The target is an HTH luxR-type domain-containing protein from Sunxiuqinia dokdonensis.

Target sequence: MNEEAALTKLIEHFSTELYIFAFGLVKRKEVAEEIVSDIFFRLWNERQNIGRIHNIRSYLITAVRNNSLTYLRSKNNKPHLTLDEIDTFELEPLQCPETILIDKETMGLINRSIAQLPAKNKMIFTLAKINGLKYKEIALLMNISTRTVENHIAAAIERIDTILSRENQRELDQLKKVISTTILLFLHFF

Starting minibinder sequence: SALELELRLELRFLKKVFKKMAKEASSEEQVEAYEKHFRKKIELIRKKAESLSPEEKERVEEEIEELQRSMDRNIEEFRRRNAS

Computed backbone of the complex, before any changes:
């Protein structure tokens, strides 16, 4: 097996989304980058067992959770901290891909809307929409029910939609083309 | 940018991998083959980095230089270990 080439493809595919979740938890760029690079190194080091990984995406996100919690437990003197007990989650402002034509004011509105989400909603939204986890996988990762995951996602989408509708009515007519379910579909493509 | 982040993470990964491979190497010929292979990977990364802004390219190049320094240290440690 050309393990190094396979790992390079995993790095290309997963690096940004793993970083986003790690940073959301640890809030320090250098720590998040080290967590992600250590995960890929550990996967390479144990590469003979890669064939036993049923769901590589879920495996990598679980590793991010575990390494991030290890850091937070030490930093905060909370040796039993769990993911569902996290009361802050940070999401760096999203960048518009060059292939999607959305202006700066619209991206600013989207980023402000996401930033206003409660921490748990923001985390679950990130896992679903950025990390691409299925609701059942998020439920297992966070040790909560699938119904709770669904409720958090629905609440996040509704809050974003409400904020976008309110801002559009208060701002300028030139923003009229940016309010729609299209903005939420754009978030889906991350 | 997402590309800069990806390249920097790959370089940090490669640094950890080379260190392990050099530590486990059993011959000078093996270490030299590893070095040659990793230098090719560095050139591919430089090629990908051509599309980055000047500031992003500078940060990627700094990581490349750190990888190269790390590789040199690991090769020297191998040679020292096998000289005795």
């Amino acid at each position: 097996m050309n393990e190094e080439a396979a790992l390079t493809k995993l790095i290309e595919h997963f690096s940004t989304e793993l970083y986003i979740f790690a940073f959301g938890l640890v809030k320090r760029k250098e720590v998040a980058e080290e967590i992600v690079s250590d995960i890929f190194f550990r996967l390479w080091n144990e590469r003979q067992n890669i064939g036993r990984i049923h769901n590589i995406r879920s495996y990598l996100i679980t590793a991010v959770r575990n390494n991030s919690l290890t850091y937070l437990r030490s930093k905060n003197n909370k040796p039993h901290l769990t993911l569902d007990e996290i009361d802050t989650f940070e999401l760096e402002p999203l960048q518009c891909p060059e292939t999607i034509l959305i202006d700066k004011e619209t991206m600013g509105l989207i980023n402000r809307s996401i930033a206003q989400l409660p921490a748990k909603n923001k985390m679950i939204f990130t896992l679903a929409k950025i990390n691409g986890l299925k609701y059942k996988e998020i439920a297992l990762l966070m040790n909560i029910s699938t119904r709770t995951v669904e409720n958090h996602i629905a609440a996040a989408i509704e809050r974003i939609d409400t904020i976008l509708s309110r801002e559009n009515q208060r701002e300028l007519d030139q923003l009229k083309k940016v309010i729609s379910t299209t903005i939420l579909l754009f978030l889906h493509f991350f | 940018s997402a590309l800069e982040l990806e390249l920097r993470l790959e370089l940090r990964f490669l640094k950890k991998v080379f260190k392990k491979m050099a530590k486990e190497a059993s011959s000078e010929e093996q270490v030299e083959a590893y070095e040659k292979h990793f230098r090719k990977k560095i050139e591919l990364i430089r090629k990908k980095a051509e599309s980055l802004s000047p500031e992003e390219k500078e940060r990627v190049e700094e990581e490349i230089e750190e990888l190269q320094r790390s590789m040199d240290r690991n090769i020297e440690e191998f040679r020292r270990r096998n000289a005795s």

All structures here are computed, and every gain or loss in binding is a model's prediction of interface quality, not a measurement.

## Step 1: L9F

The mutation L9F, in the binder's first helix, scores below the starting design, which serves as the first baseline. Leu9 rests against the target's Ser15, Glu33 and Val36, but with phenylalanine there the model cannot place the binder reliably. Both side chains are hydrophobic, so shape is the likely problem: a broad, rigid ring may not fit where leucine does. Leu9 stays.

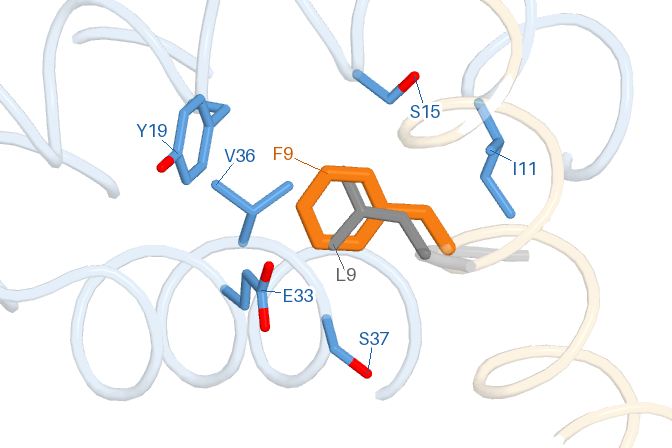
L9F is shown with the target's Ser15, Glu33, Val36 and their neighbors, with the old side chain in gray, the new one in orange and target residues in blue. These views use one predicted model apiece and draw its polar contacts as dashes; the text follows the consensus of the predictions, so the two can differ.

## Step 2: K20L

K20L, further along the same helix, is expected to hurt badly. The binder's Lys20 lies against the target's Phe41 and Trp44, and the leucine variant has no dependable binding pose. Leucine might seem a natural partner for aromatic rings, but lysine also offers a stretch of hydrocarbon, ending in a charge that can stay in water. That long, flexible shape may matter here. The baseline is unchanged.

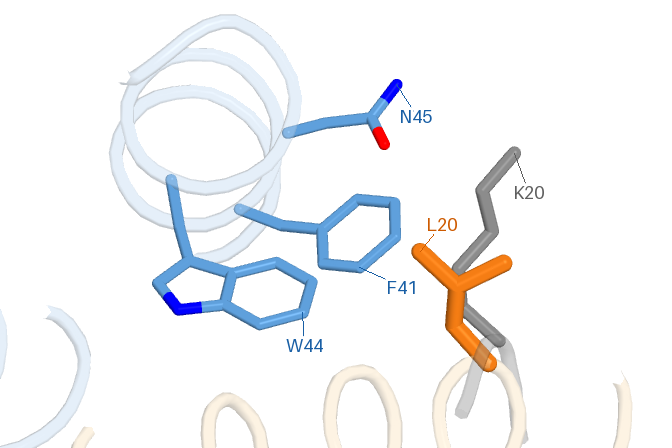
K20L is shown beside the target's Phe41, Trp44 and Asn45.

## Step 3: A2S

A2S, at the start of the first helix, scores level with the baseline. Ala2 only grazes the target's Thr16, whereas serine forms a hydrogen bond to it. Meanwhile, the binder's Leu5 loses its contact with that same threonine. The two changes may cancel, and an exposed hydrogen bond often gains little because water offers the same thing. The mutation is not kept.

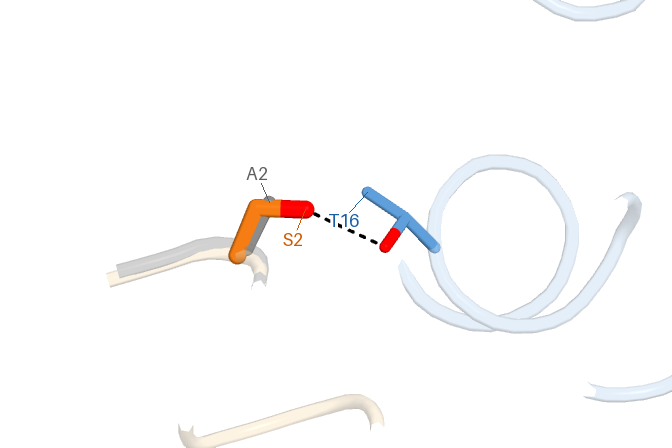
A2S is shown next to the target's Thr16.

## Step 4: L9A and L14V

Together, L9A and L14V score far below the baseline. Both shorten leucines in the binder's first helix, and the predicted pose becomes uncertain. Leu9 sits against the target's Ser15, Glu33 and Val36, while Leu14 hardly reaches the target's Glu4. A gap left by alanine at position 9 is the more obvious suspect, although valine could also weaken the helix, and this pair cannot separate the two effects. Both are discarded.

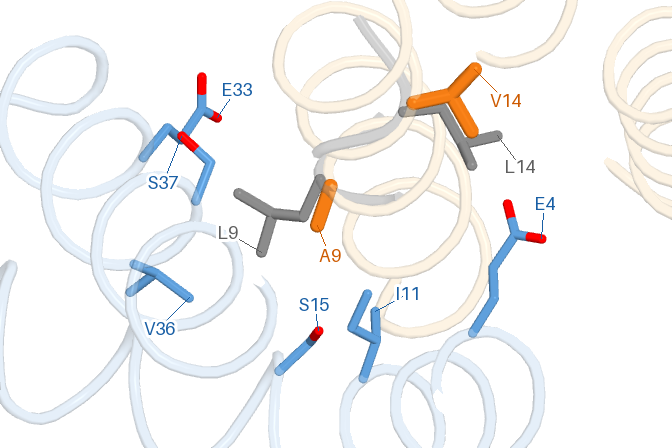
L9A and L14V are overlaid on the baseline pose, near target residues including Glu4, Ser15, Glu33 and Val36.

## Step 5: E6M, L14Y and E66K

The combination of E6M, L14Y and E66K is expected to help. In the first helix, the binder's Glu6 presses against the target's Glu12, putting two negative charges close together. Methionine keeps the contact without the repulsion. Tyr14 makes a hydrogen bond to the target's Thr8, where leucine had only a glancing contact with Glu4. Position 66, in the third helix, has no consistent target contact before or after.

Elsewhere, the binder's Arg12 gains a salt bridge to the target's Glu34 and a contact with Ser37, while the binder's Lys41 stops packing against the target's Glu4. Charge relief and the new bonds are plausible causes, but no single mutation can be credited. All three enter the baseline.

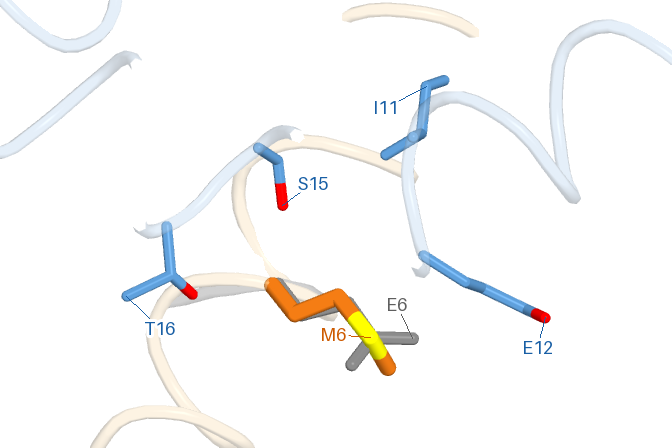
E6M is shown with the target's Ile11, Glu12, Ser15 and Thr16.

## Step 6: L5F

With L5F, the design scores well below the baseline. Leu5, in the first helix, contacts the target's Thr16, Tyr19 and Glu33. Phenylalanine keeps the last two but trades Thr16 for Ser15.

Contacts also shift further along the helix. The binder's Arg12 and Lys16 stop packing against the target's Ser37, and Lys16 also loses its packing on Asp38. In exchange, Leu9 now touches Ser37 and Lys16 forms a hydrogen bond to it. This suggests that the larger ring nudges the helix into a poorer fit. Leu5 is retained.

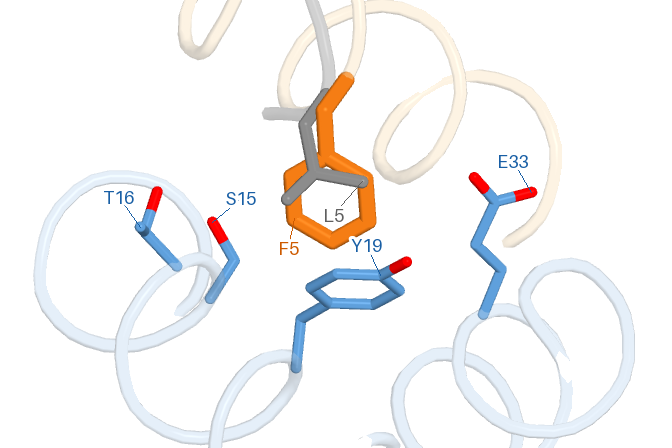
L5F is shown among the target's Ser15, Thr16, Tyr19 and Glu33.

## Step 7: L9A and A33Y

Pairing L9A with A33Y is expected to hurt severely. No trustworthy pose emerges, so there are no new contacts to inspect. The binder's Ala33, in the second helix, has no regular contact with the target, while Leu9 sits against the target's Ser15, Glu33 and Val36. L9A has now accompanied a large drop with two different partners. That strengthens the case that position 9 needs more bulk than alanine offers, though it has not been tested alone. Neither mutation is kept.

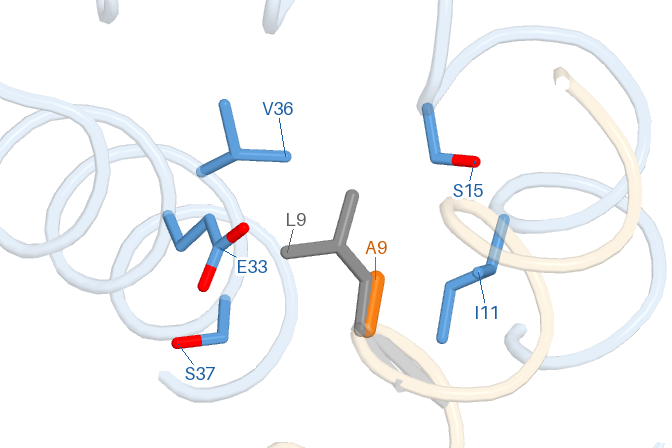
L9A is overlaid on the baseline pose, with the target's Ile11, Ser15, Glu33, Val36 and Ser37.

## Step 8: R12V

R12V scores below the baseline. From the first helix, Arg12 forms salt bridges with the target's Glu33 and Glu34 and packs against Glu33 and Ser37. Valine keeps only the Ser37 contact. The binder's Lys16 also exchanges its packing on the target's Ser37 and Asp38 for a hydrogen bond to Ser37. This acidic patch appears to favor a long, positive side chain, and valine has neither the reach nor the charge. Arginine stays.

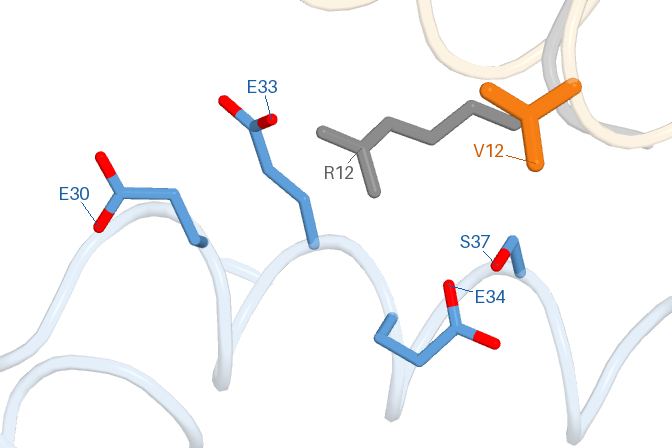
R12V is shown facing the target's Glu30, Glu33, Glu34 and Ser37.

## Step 9: E10F

E10F, also in the first helix, scores above the baseline. The binder's Glu10 touches the target's Thr8 but carries a negative charge close to the target's Glu12. Phenylalanine removes that charge and spreads across Thr8, Ile11 and Glu12. Even a glutamate has a nonpolar stem for a ring to lie on, so the gain probably combines better packing with less repulsion.

It comes despite two losses: the hydrogen bond from the binder's Tyr14 to the target's Thr8, and the salt bridge from the binder's Lys48 to the target's Glu12. Phe10 joins the baseline.

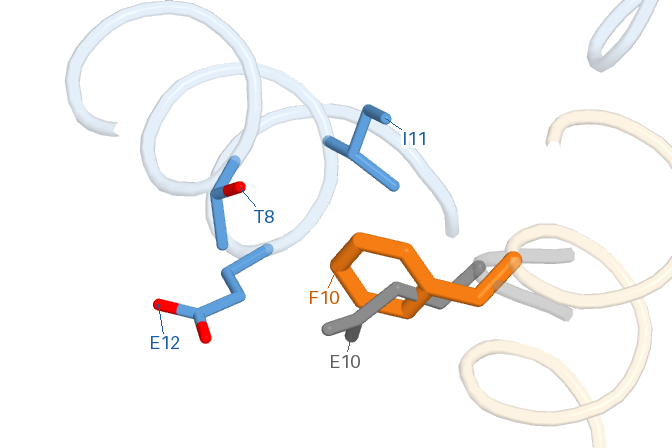
E10F is shown against the target's Thr8, Ile11 and Glu12.

## Step 10: L5V and V17A

The double mutation L5V and V17A is expected to hurt a great deal. Each shrinks a hydrophobic side chain in the first helix. Val5 still reaches the target's Tyr19 but loses Thr16 and Glu33, and Ala17 keeps Trp44 but loses Phe41. New contacts from the binder's Arg8 to the target's Glu33, and from the binder's Leu9 to the target's Ser37, do not compensate. Thinner packing at both sites is a reasonable explanation, though their shares are unknown. The baseline stands.

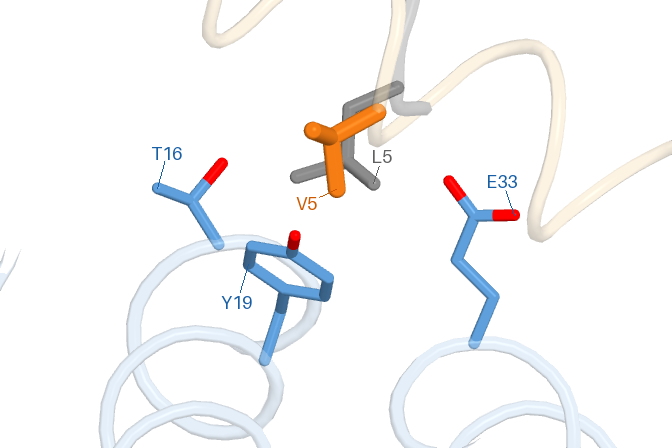
L5V is shown with the target's Thr16, Tyr19 and Glu33.

## Step 11: K20F

K20F scores far below the baseline. In principle, a ring could stack with the target's Phe41 and Trp44, where the binder's Lys20 lies, but the model no longer settles on a pose. Leucine and phenylalanine have now each caused a large drop here. The inference is that lysine's slender shape, its charge, or both matter more than added hydrophobicity. Lys20 remains.

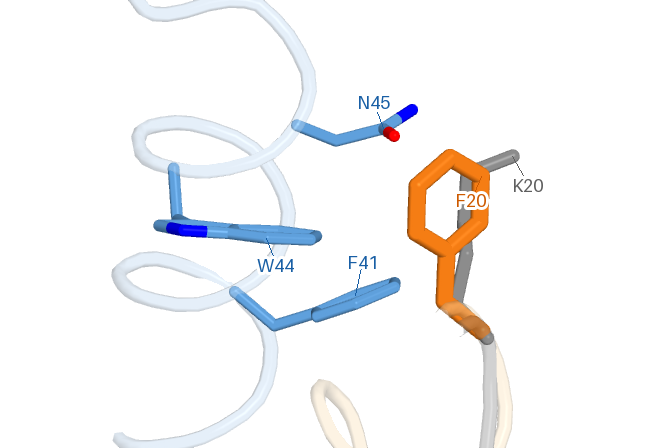
K20F is overlaid on the baseline pose, beside the target's Phe41, Trp44 and Asn45.

## Step 12: F10N

F10N is expected to hurt. The small, polar asparagine only brushes the target's Thr8, Ile11 and Glu12, all of which the binder's Phe10 covers. Contacts appear elsewhere, with the binder's Arg12 pairing with the target's Glu30 and the binder's Met21 and Tyr34 touching the target's Met1, but they do not make up the difference. Asparagine is uncharged, like phenylalanine, so this result suggests that the ring's packing has value beyond the removal of glutamate's charge. Phe10 is kept.

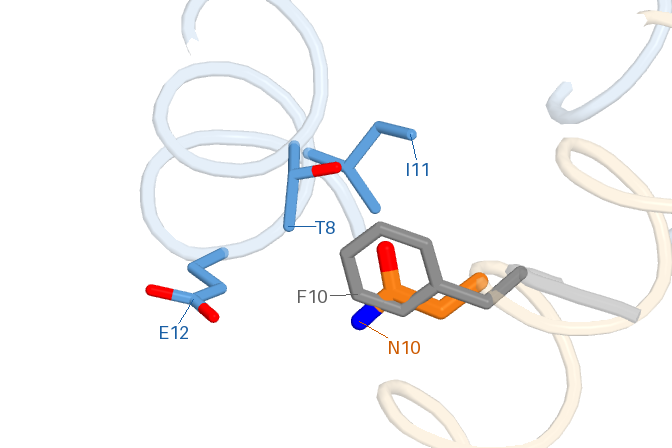
F10N is shown next to the target's Thr8, Ile11 and Glu12.

## Step 13: E63W

With E63W, in the binder's third helix, the design scores above the baseline. Neither glutamate nor tryptophan makes a lasting contact with the target from this position. The one change at the interface is the return of the salt bridge between the binder's Lys48 and the target's Glu12. An indirect effect on the binder's fold or net charge is possible, but the contacts do not show how the gain arises. Trp63 is carried forward.

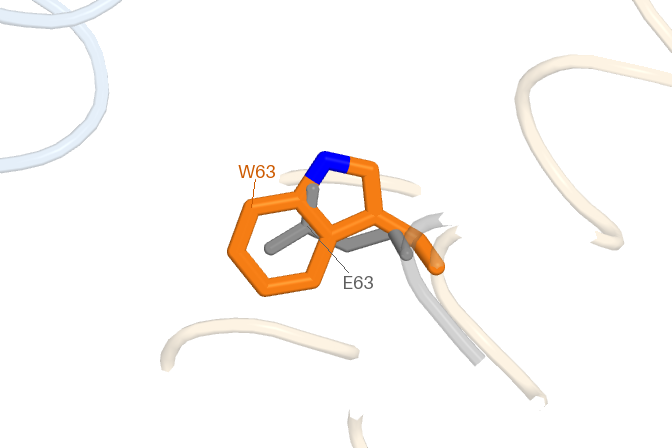
E63W is shown with no target residue close enough to draw.

## Step 14: R12E and F13M

R12E with F13M is expected to hurt heavily. These neighbors sit in the middle of the first helix, and changing both leaves the pose unresolved. R12E puts a negative charge where arginine paired with the target's Glu33 and Glu34, which should turn attraction into repulsion. F13M replaces a ring that packs against the target's Leu7, Ile11, Phe40, Phe41 and Trp44 with a narrower, more flexible chain. Either could be costly, and both are dropped.

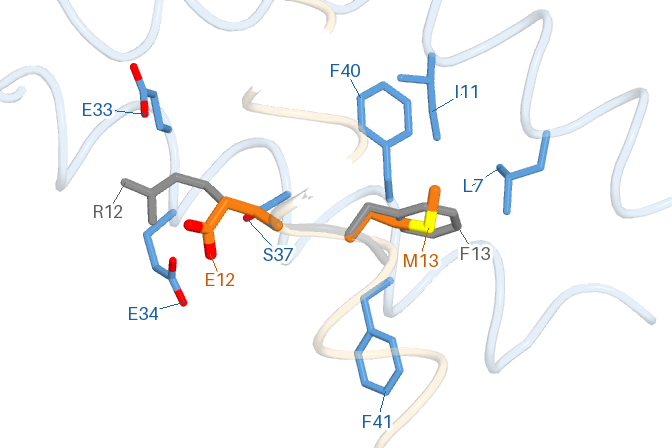
R12E and F13M are overlaid on the baseline pose, with target residues including Ile11, Glu33, Glu34, Phe40 and Phe41.

## Step 15: L9E and K16S

The variant carrying L9E and K16S scores much lower than the baseline. Its position on the target is uncertain, so the old contacts are the only guide. L9E brings a negative charge to a spot beside the target's Val36 and acidic Glu33. K16S removes a lysine that forms salt bridges with the target's Glu34 and Asp38 and packs against Ser37, Asp38 and Phe41. Both changes in the first helix plausibly worsen the charge match, and neither is adopted.

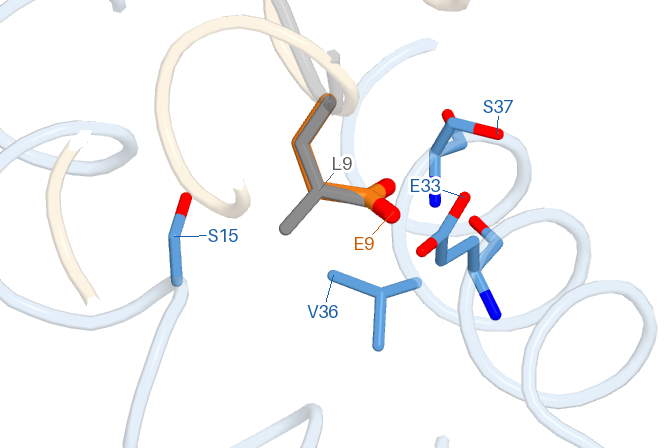
L9E is overlaid on the baseline pose, among the target's Ser15, Glu33, Val36 and Ser37.

## Step 16: M6I and L9I

M6I and L9I together are expected to help. The binder's Ile9 keeps leucine's contacts with the target's Ser15, Glu33 and Val36 and adds Ser37 and Phe40. Ile6 only skims the target's Glu12, Ser15 and Thr16, whereas methionine packed against Glu12. Nearby in the first helix, the binder's Leu5 gains packing on the target's Thr16.

Isoleucine is the same size as leucine but branches closer to the backbone, which may suit position 9 better. That reading fits the poorer results of variants with a ring, a small side chain or a charge there, although M6I may also contribute. Both mutations enter the baseline.

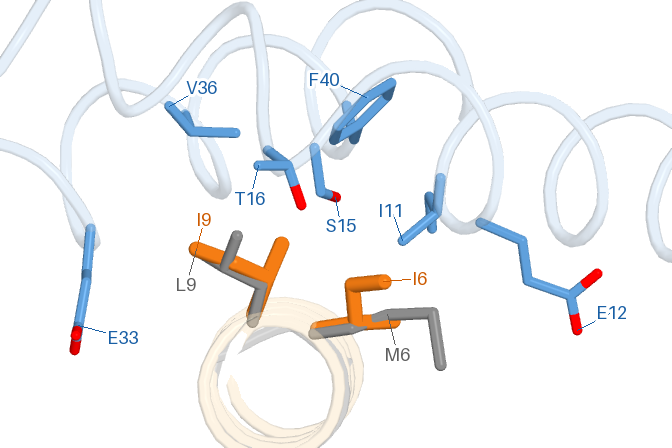
M6I and L9I are shown with target residues including Glu12, Ser15, Thr16, Glu33, Val36 and Phe40.

## The final design

The design from step 16 is the best overall, scoring far above the start with a confidently predicted interface. Relative to the start, it carries E6I, L9I, E10F, L14Y, E63W and E66K.

Final sequence: SALELILRIFLRFYKKVFKKMAKEASSEEQVEAYEKHFRKKIELIRKKAESLSPEEKERVEEWIEKLQRSMDRNIEEFRRRNAS

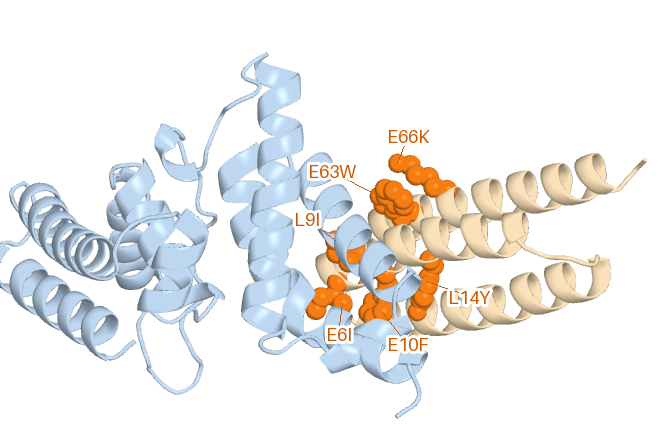
The final complex is shown with the target in pale blue, the binder in pale orange and the side chains that differ from the start as orange spheres.

## What this target wants from a binder

The predictions favor a binder whose first helix lays closely fitted hydrophobic side chains along the target's helices. Phe13 sits against the target's Leu7, Ile11, Phe40, Phe41 and Trp44, and the binder's Val17 and Met21 extend the cover over Trp44. Position 10 benefits from an aromatic ring across the target's Thr8, Ile11 and Glu12. Positions 5 and 9 appear to need medium-sized aliphatic side chains, with leucine at 5 and isoleucine or leucine at 9.

Around this core, the predictions favor long, positive side chains facing the target's acids. The binder's Arg8 pairs with Glu33, Arg12 with Glu30, Glu33 and Glu34, and Lys16 with Glu34 and Asp38. From the second helix, His37 and Lys41 engage the target's Glu4, and Lys48 pairs with its Glu12. Lysine is also preferred at binder position 20, where it lies on the target's Phe41 and Trp44 and, in the final design, forms a hydrogen bond to Asn45.

The predictions argue against phenylalanine at binder positions 5 and 9, hydrophobic replacements for Lys20 or Arg12, and a small polar residue at position 10. They also disfavor shrinking the hydrophobic core or placing negative charges beside the target's glutamates, though much of that evidence comes from mutations made in combination.